The target is GTP cyclohydrolase II from Variovorax.

Target sequence: MNDQAPVTIRSEVLLPLDGGDSPTLITFTGFSMQAEHFALCFGEALSDPAPLVRVHSECITGDLFRSQRCDCGAQLEQTQAMIAAEGGLIVYLRQEGRGIGLYAKVDAYRLQDSGMDTFAANEYLSLPRDGRDYTCAAQMLEALGVRRLRLITNNPEKARQLVNAGLDVVAVLPTATFKTPYNLRYLKDKAIITKHRLDIQPSRHSRDPAMSS

Starting binder: MSYKEYFKGLLILSTLPMENYGEKDREKIFRKEMKKKGYSDEDVDEIYENFKAANEVVFEVRRERRNQ

This is the structural model for those sequences.
Amino acid sequence: MNDQAPVTIRSEVLLPLDGGDSPTLITFTGFSMQAEHFALCFGEALSDPAPLVRVHSECITGDLFRSQRCDCGAQLEQTQAMIAAEGGLIVYLRQEGRGIGLYAKVDAYRLQDSGMDTFAANEYLSLPRDGRDYTCAAQMLEALGVRRLRLITNNPEKARQLVNAGLDVVAVLPTATFKTPYNLRYLKDKAIITKHRLDIQPSRHSRDPAMSS
Amino acid sequence: MSYKEYFKGLLILSTLPMENYGEKDREKIFRKEMKKKGYSDEDVDEIYENFKAANEVVFEVRRERRNQ
Repeated sequence: MNDQAPVTIRSEVLLPLDGGDSPTLITFTGFSMQAEHFALCFGEALSDPAPLVRVHSECITGDLFRSQRCDCGAQLEQTQAMIAAEGGLIVYLRQEGRGIGLYAKVDAYRLQDSGMDTFAANEYLSLPRDGRDYTCAAQMLEALGVRRLRLITNNPEKARQLVNAGLDVVAVLPTATFKTPYNLRYLKDKAIITKHRLDIQPSRHSRDPAMSS
Repeated sequence: MSYKEYFKGLLILSTLPMENYGEKDREKIFRKEMKKKGYSDEDVDEIYENFKAANEVVFEVRRERRNQ
């Protein structure tokens, strides 16, 4: 028995995309905090005993405008292409700026431009240090009937939280790291601050991701 | 190796559950399949090692849950 009201499906609609893919856009209700998290379901993902899943946190500057300050947009674009080809789920979390919002994120960028690392900038701005909470992604997956999954991520904390929430993460599939002149500091800070176990250098030292060429 | 080729290798490896094969047998089967598909030994090493490193957290958390 769940001690909290369960997260359930609110609506489902077909969302035709450029390039011919037509995933189902799925919305939810019952989150303990009001949030418009949503999922895209490609192909026969819900019939797969262990579908591919990408849990992606909103990054407006990357996702919409292809900012070179981070790899968020590149990761989403590559992962969506792979999931569209193979079938799977994108779980999109409306958690801009690790939950601090876009405006605070821009303030942090300004401080980083003056020489501050990401952790120091957040402390200077008196912003929450709490790690991102991915249990809402587990609730969304449970609402979709997904008990077992193959998780596409470079962030071990996502895998840890989904397993602790009771999901069977059968495999973690790491993605490539996307370097630009503008995001090298961000990638180094991300690896240090999150204790990221994955190598921050390219997966192949002389081979860049296909997107960057 | 392209991102598409890299990801396809990860997909293949993800279909070989360790529970059924054990780690050494899984690696042997994976390397044999990838060689048949024309991947270089260096590319196979990269895919296998990245996959193994990324999955350490799952093993770690499962061990922690058993001890609670």

All structures and binding effects here are predicted by computation, and none has been measured in an experiment.

The first variant carries T15->R in the binder's first helix, where T15 has no steady contact with the target. It comes out ahead in the prediction and becomes the baseline. R15 forms a salt bridge with target D48 and lies against R150, despite their like charges. The benefit probably comes from a side chain long enough to reach this patch.

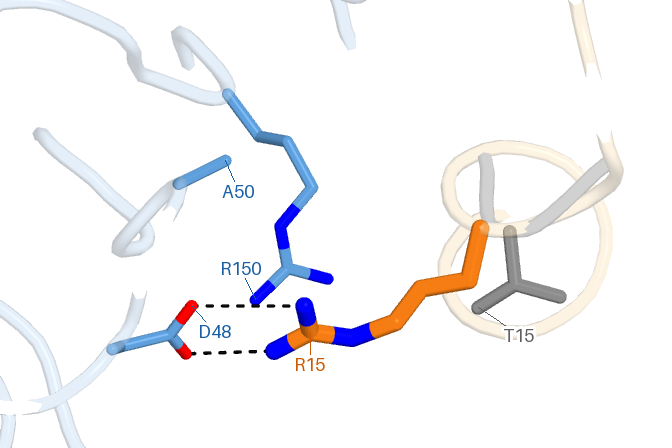
T15->R near target D48 and R150, with the old side chain gray, the new one orange and target residues blue. Dashes in these pictures mark polar contacts in a single prediction; only those that persist from model to model count as bonds in the text.

S14->T and E60->H are made together. Binder S14 hydrogen-bonds to target R150 and touches R150 and L173, while E60, in the third helix, pairs with target R160. The result is a predicted loss, so the baseline stays. The binder shifts, T14 trades R150 for A171, and H60 finds no steady partner. Binder R15 and E64 also lose their salt bridges. Either mutation could be responsible.

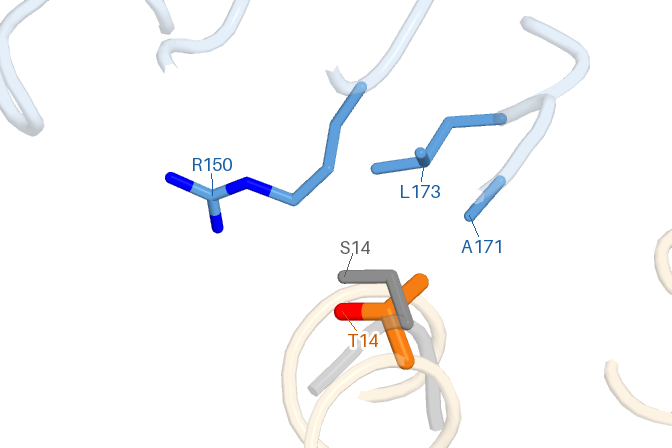
S14->T with target R150, A171 and L173.

A53->Q lengthens a third-helix residue that has no steady target contact. The variant ranks level with the baseline and is not kept. Q53 makes no lasting contact either, which probably explains the indifference.

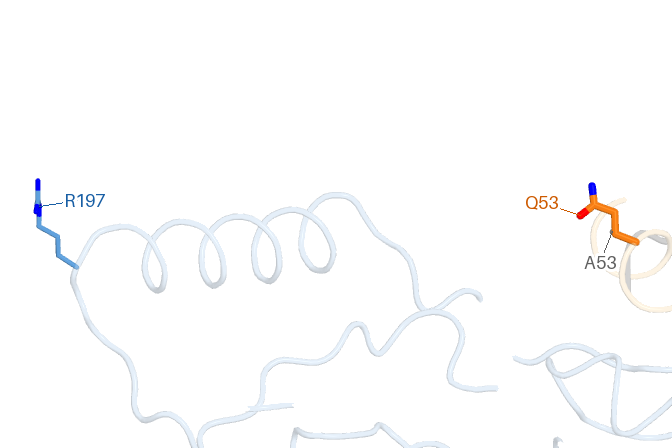
A53->Q with target R197.

F51->W enlarges the binder ring that rests on A171, in a target strand. This is predicted to diminish binding. W51 still touches A171, but binder N55 no longer does, so the bulkier ring may disturb the neighboring fit along the strand.

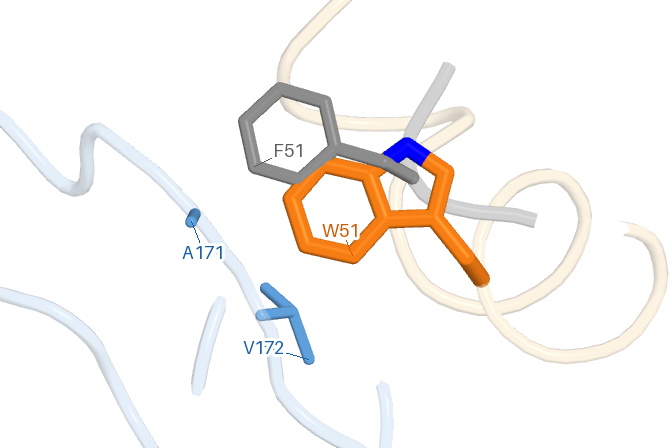
F51->W with target A171 and V172.

F7->L replaces a first-helix ring that sits against the target's hydrophobic M82, I152 and L173. Predicted binding is essentially unchanged, and the baseline keeps F7. Of those partners, L7 retains only M82, which suggests that the ring's deeper reach is dispensable here.

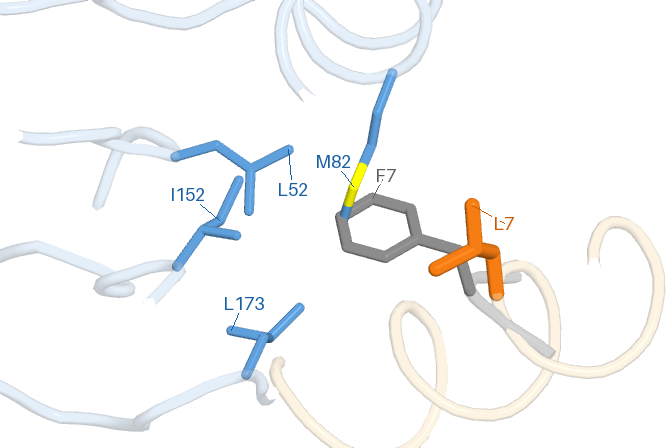
F7->L with target L52, M82, I152 and L173.

The next variant combines F7->L with L11->M, one helical turn along, where the leucine touches target L52 and E86. It comes out behind in the prediction. L7 again keeps only M82, while M11 adds M82 and L173 to the leucine's partners. The binder shifts, and its S14 stops packing against R150. Since F7->L alone is neutral, the longer methionine is the likely cause, by itself or in combination with L7.

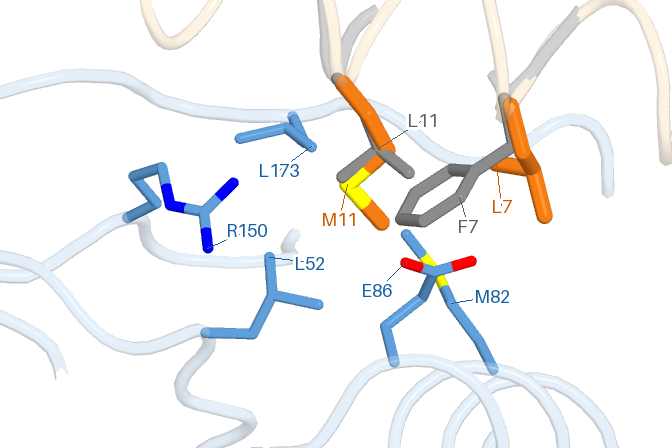
L11->M and F7->L near target L52, M82, E86 and L173, with the old binder overlaid on the new pose.

R62->K alters a binder residue that forms a salt bridge with target D168 and a hydrogen bond to the V169 backbone. The prediction shows no real change, and R62 stays. Lysine preserves both interactions, so either long, positive side chain appears to suit this loop.

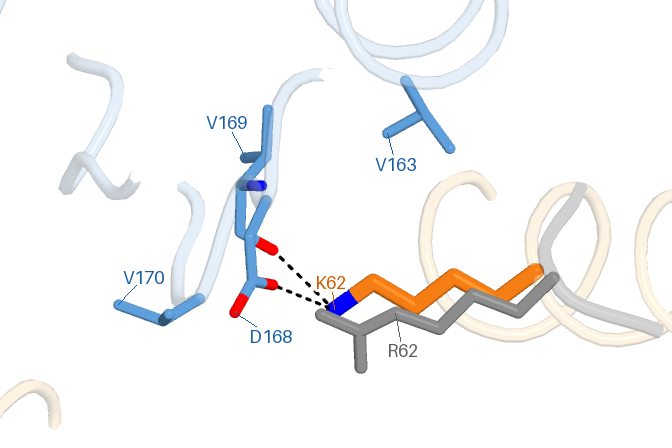
R62->K with target D168 and V169.

R15->Y removes the binder arginine that pairs with target D48 and leans on R150. This variant ranks about the same and is not adopted. Y15 gives up the salt bridge but still lies against R150, without the charge repulsion. Binder S14 gains a backbone hydrogen bond with R150 while leaving L173, and F7 picks up target L52. These exchanges may roughly cancel.

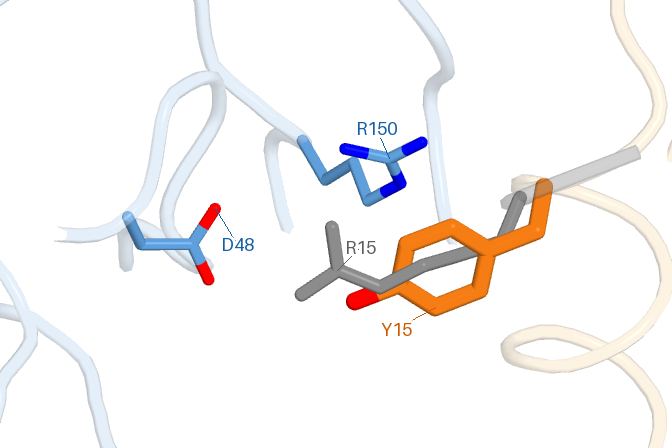
R15->Y with target D48 and R150, the old binder overlaid on the new pose.

R15->F puts a ring without a hydroxyl in place of the same arginine, beside target D48 and R150. Predicted binding again holds steady, and R15 remains. The contacts change just as they do with tyrosine. Arginine, tyrosine and phenylalanine all pack against R150, so that contact may explain the advantage over threonine better than the salt bridge does.

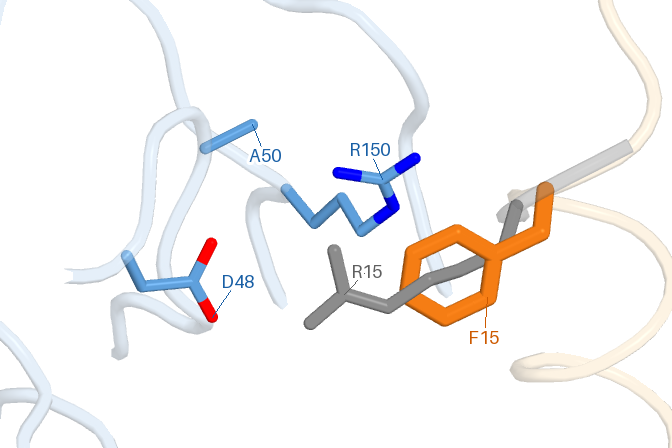
R15->F with target D48, A50 and R150.

F7->Y adds a hydroxyl to the binder ring that contacts target M82, I152 and L173. There is neither a predicted gain nor a loss, so F7 stays. In a shifted pose, Y7 keeps M82, leaves I152 and L173, touches T175, and hydrogen-bonds to Q78 and the A176 backbone. Polar contacts seem to make up for the hydrophobic ones given away.

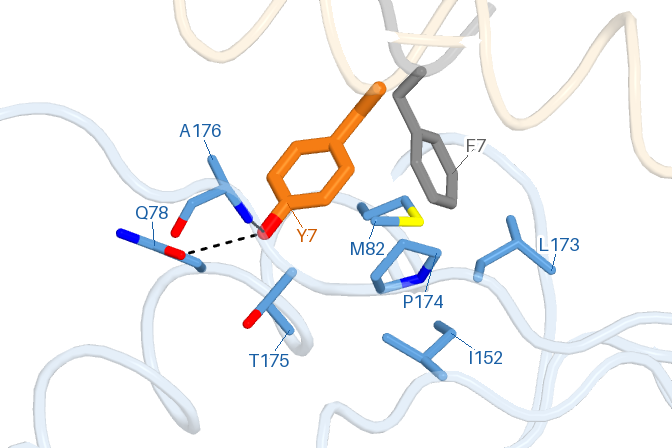
F7->Y with target Q78, M82, I152, L173, T175 and A176.

V61->I adds a carbon to a binder residue lying against R160 and V163 on a target helix. It ties with the baseline in the prediction and is set aside. I61 keeps both partners, and binder M18 and R62 gain contacts with target V170. Meanwhile E60 and E64 lose their salt bridges to R160, and R65 loses its hydrogen bond to target N164. Those polar links can apparently be traded for other contacts.

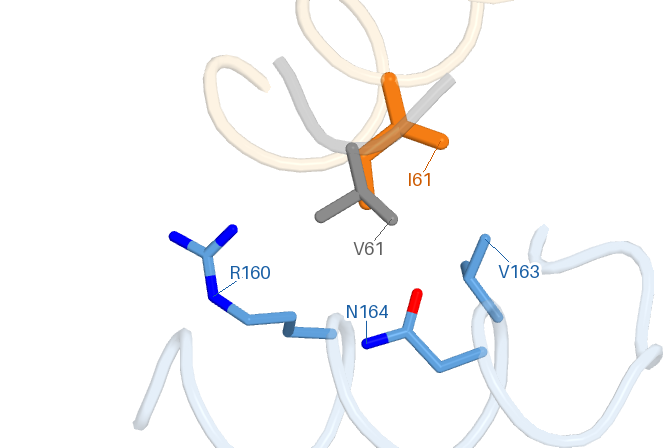
V61->I with target R160, V163 and N164.

V57->A trims the binder valine that rests on target P156 and R160. The variant ranks worse. A57 reaches only P156, and binder E64 loses its salt bridge to R160. The valine's shape may support the arginine's long side chain in a way that a lone methyl group cannot.

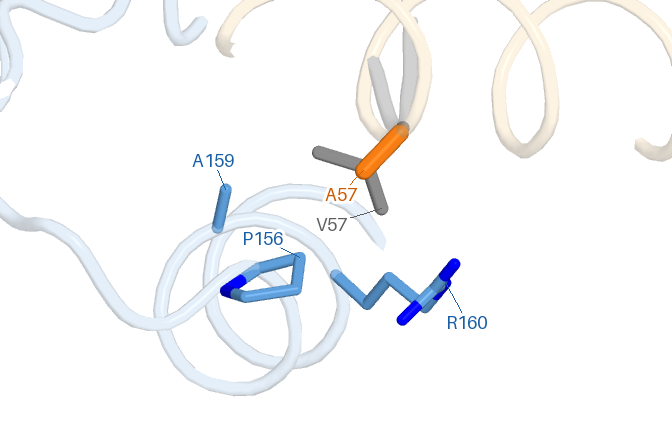
V57->A with target P156, A159 and R160.

A53->T and E60->F come as a pair. Binder A53 has no steady partner, whereas E60 forms a salt bridge with target R160. Together they are predicted to diminish binding. Neither new residue holds a target contact, and binder E64 and R65 lose their links to R160 and N164. Both variants that replace E60 fall behind, hinting that its negative charge helps, though neither tests it alone.

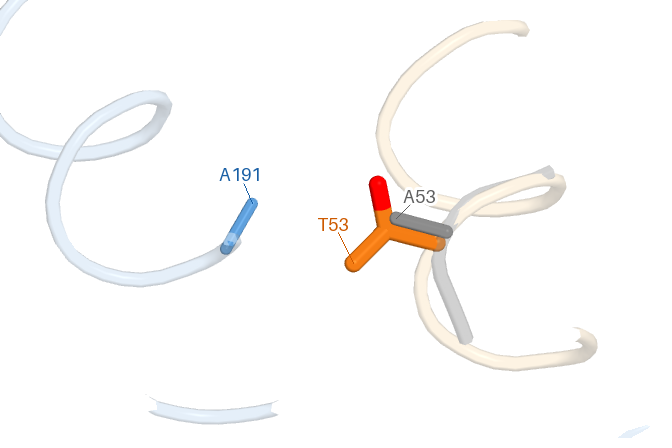
A53->T with target A191, the old binder overlaid on the new pose.

Another pair is Y6->R and V58->I. Binder Y6 only grazes target P174, and V58 sits against V169. This variant is predicted to boost binding and becomes the baseline, with R15 carried along. R6 has no steady contact, while I58 touches both V169 and V172. The pose shifts, and binder F7 gains target L52. Fuller hydrophobic packing by isoleucine is a plausible reason, but the contribution of R6 cannot be separated out.

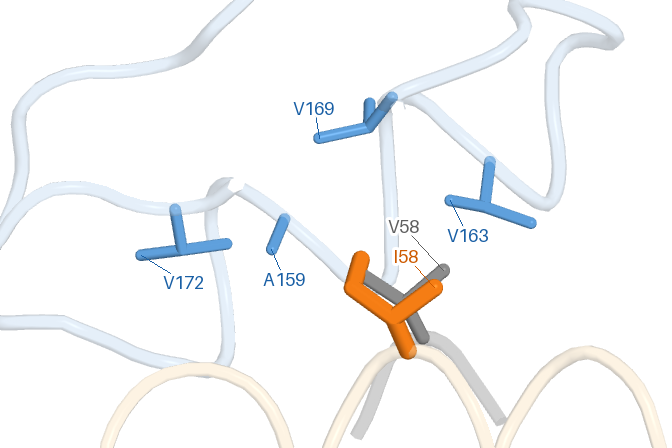
V58->I with target V163, V169 and V172.

On this baseline, S14->T is combined with V57->I. Binder S14 hydrogen-bonds to target R150 and also contacts L173, and V57 touches P156 and R160. The outcome is a large predicted loss. T14 keeps the serine's contacts and adds A171, which binder F51 no longer touches. I57 loses R160, as A57 does. The added methyl groups may crowd closely fitted sites, but it is unclear which mutation costs more.

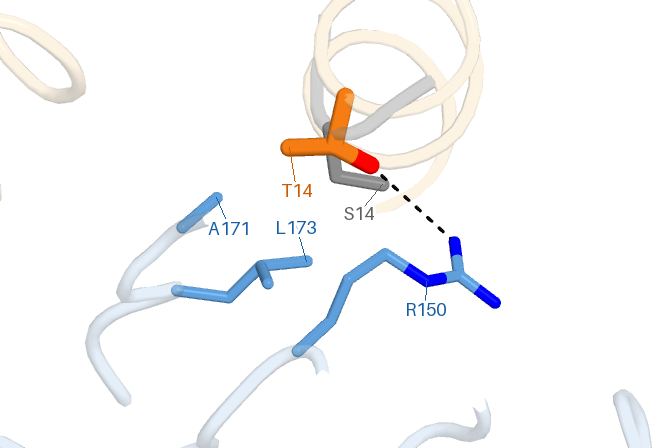
S14->T with target R150, A171 and L173.

L10->I moves the branch point of a binder side chain lying on target L173 and P174. It comes out behind in the prediction. I10 retains both partners, but the binder shifts and its F7 loses target L52 and I152. Branching closer to the backbone may change how the first helix settles onto the target.

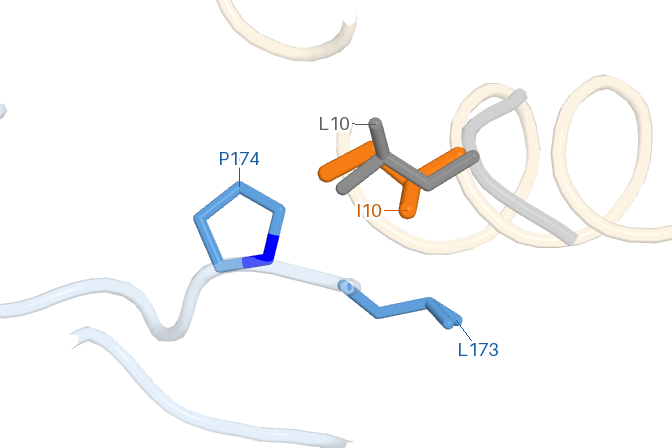
L10->I with target L173 and P174.

K4->P changes a residue near the binder's N-terminus that only brushes target M82. Predicted binding stays about the same, and the mutation is not kept. P4 is just as marginal a contact, and proline is often tolerated in the first turn of a helix.

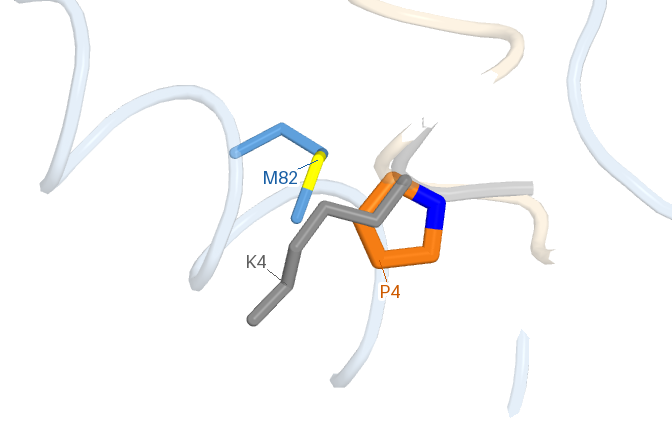
K4->P with target M82.

The best design carries Y6->R, T15->R and V58->I. It ranks better than the starting binder, and its interface is predicted with confidence.

Final binder: MSYKERFKGLLILSRLPMENYGEKDREKIFRKEMKKKGYSDEDVDEIYENFKAANEVIFEVRRERRNQ

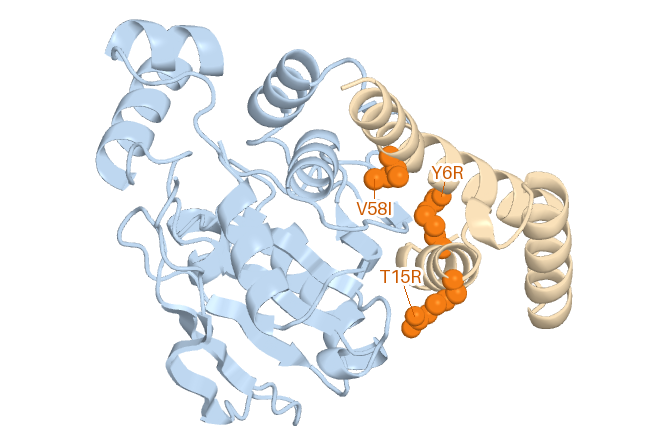
The final complex, with the target pale blue, the binder pale orange and the side chains that differ from the start as orange spheres.

The predictions favor a binder whose first and third helices flank the target strand from A171 to L173. On the first helix, Y3, F7, L10 and L11 cover the largely hydrophobic surface around target L52, M82, L173 and P174. Position 7 accepts phenylalanine, leucine or tyrosine, while leucine fares best at 10 and probably at 11. Target R150 appears to suit a small serine at 14 and a long or aromatic side chain at 15, with no need for a positive charge.

On the third helix, the favored residues are phenylalanine at 51, valine at 57, isoleucine at 58 (tested only alongside R6), and valine or isoleucine at 61. Binder N55 hydrogen-bonds to the target's V172 backbone, E60 and E64 face R160, and either arginine or lysine at 62 pairs with D168. Positions 4 and 53 look permissive.

The predictions argue against isoleucine at 10, tryptophan at 51 and alanine at 57. Methionine at 11, threonine at 14, isoleucine at 57 and replacement of E60 also deserve caution, although each is seen only in combination with another mutation.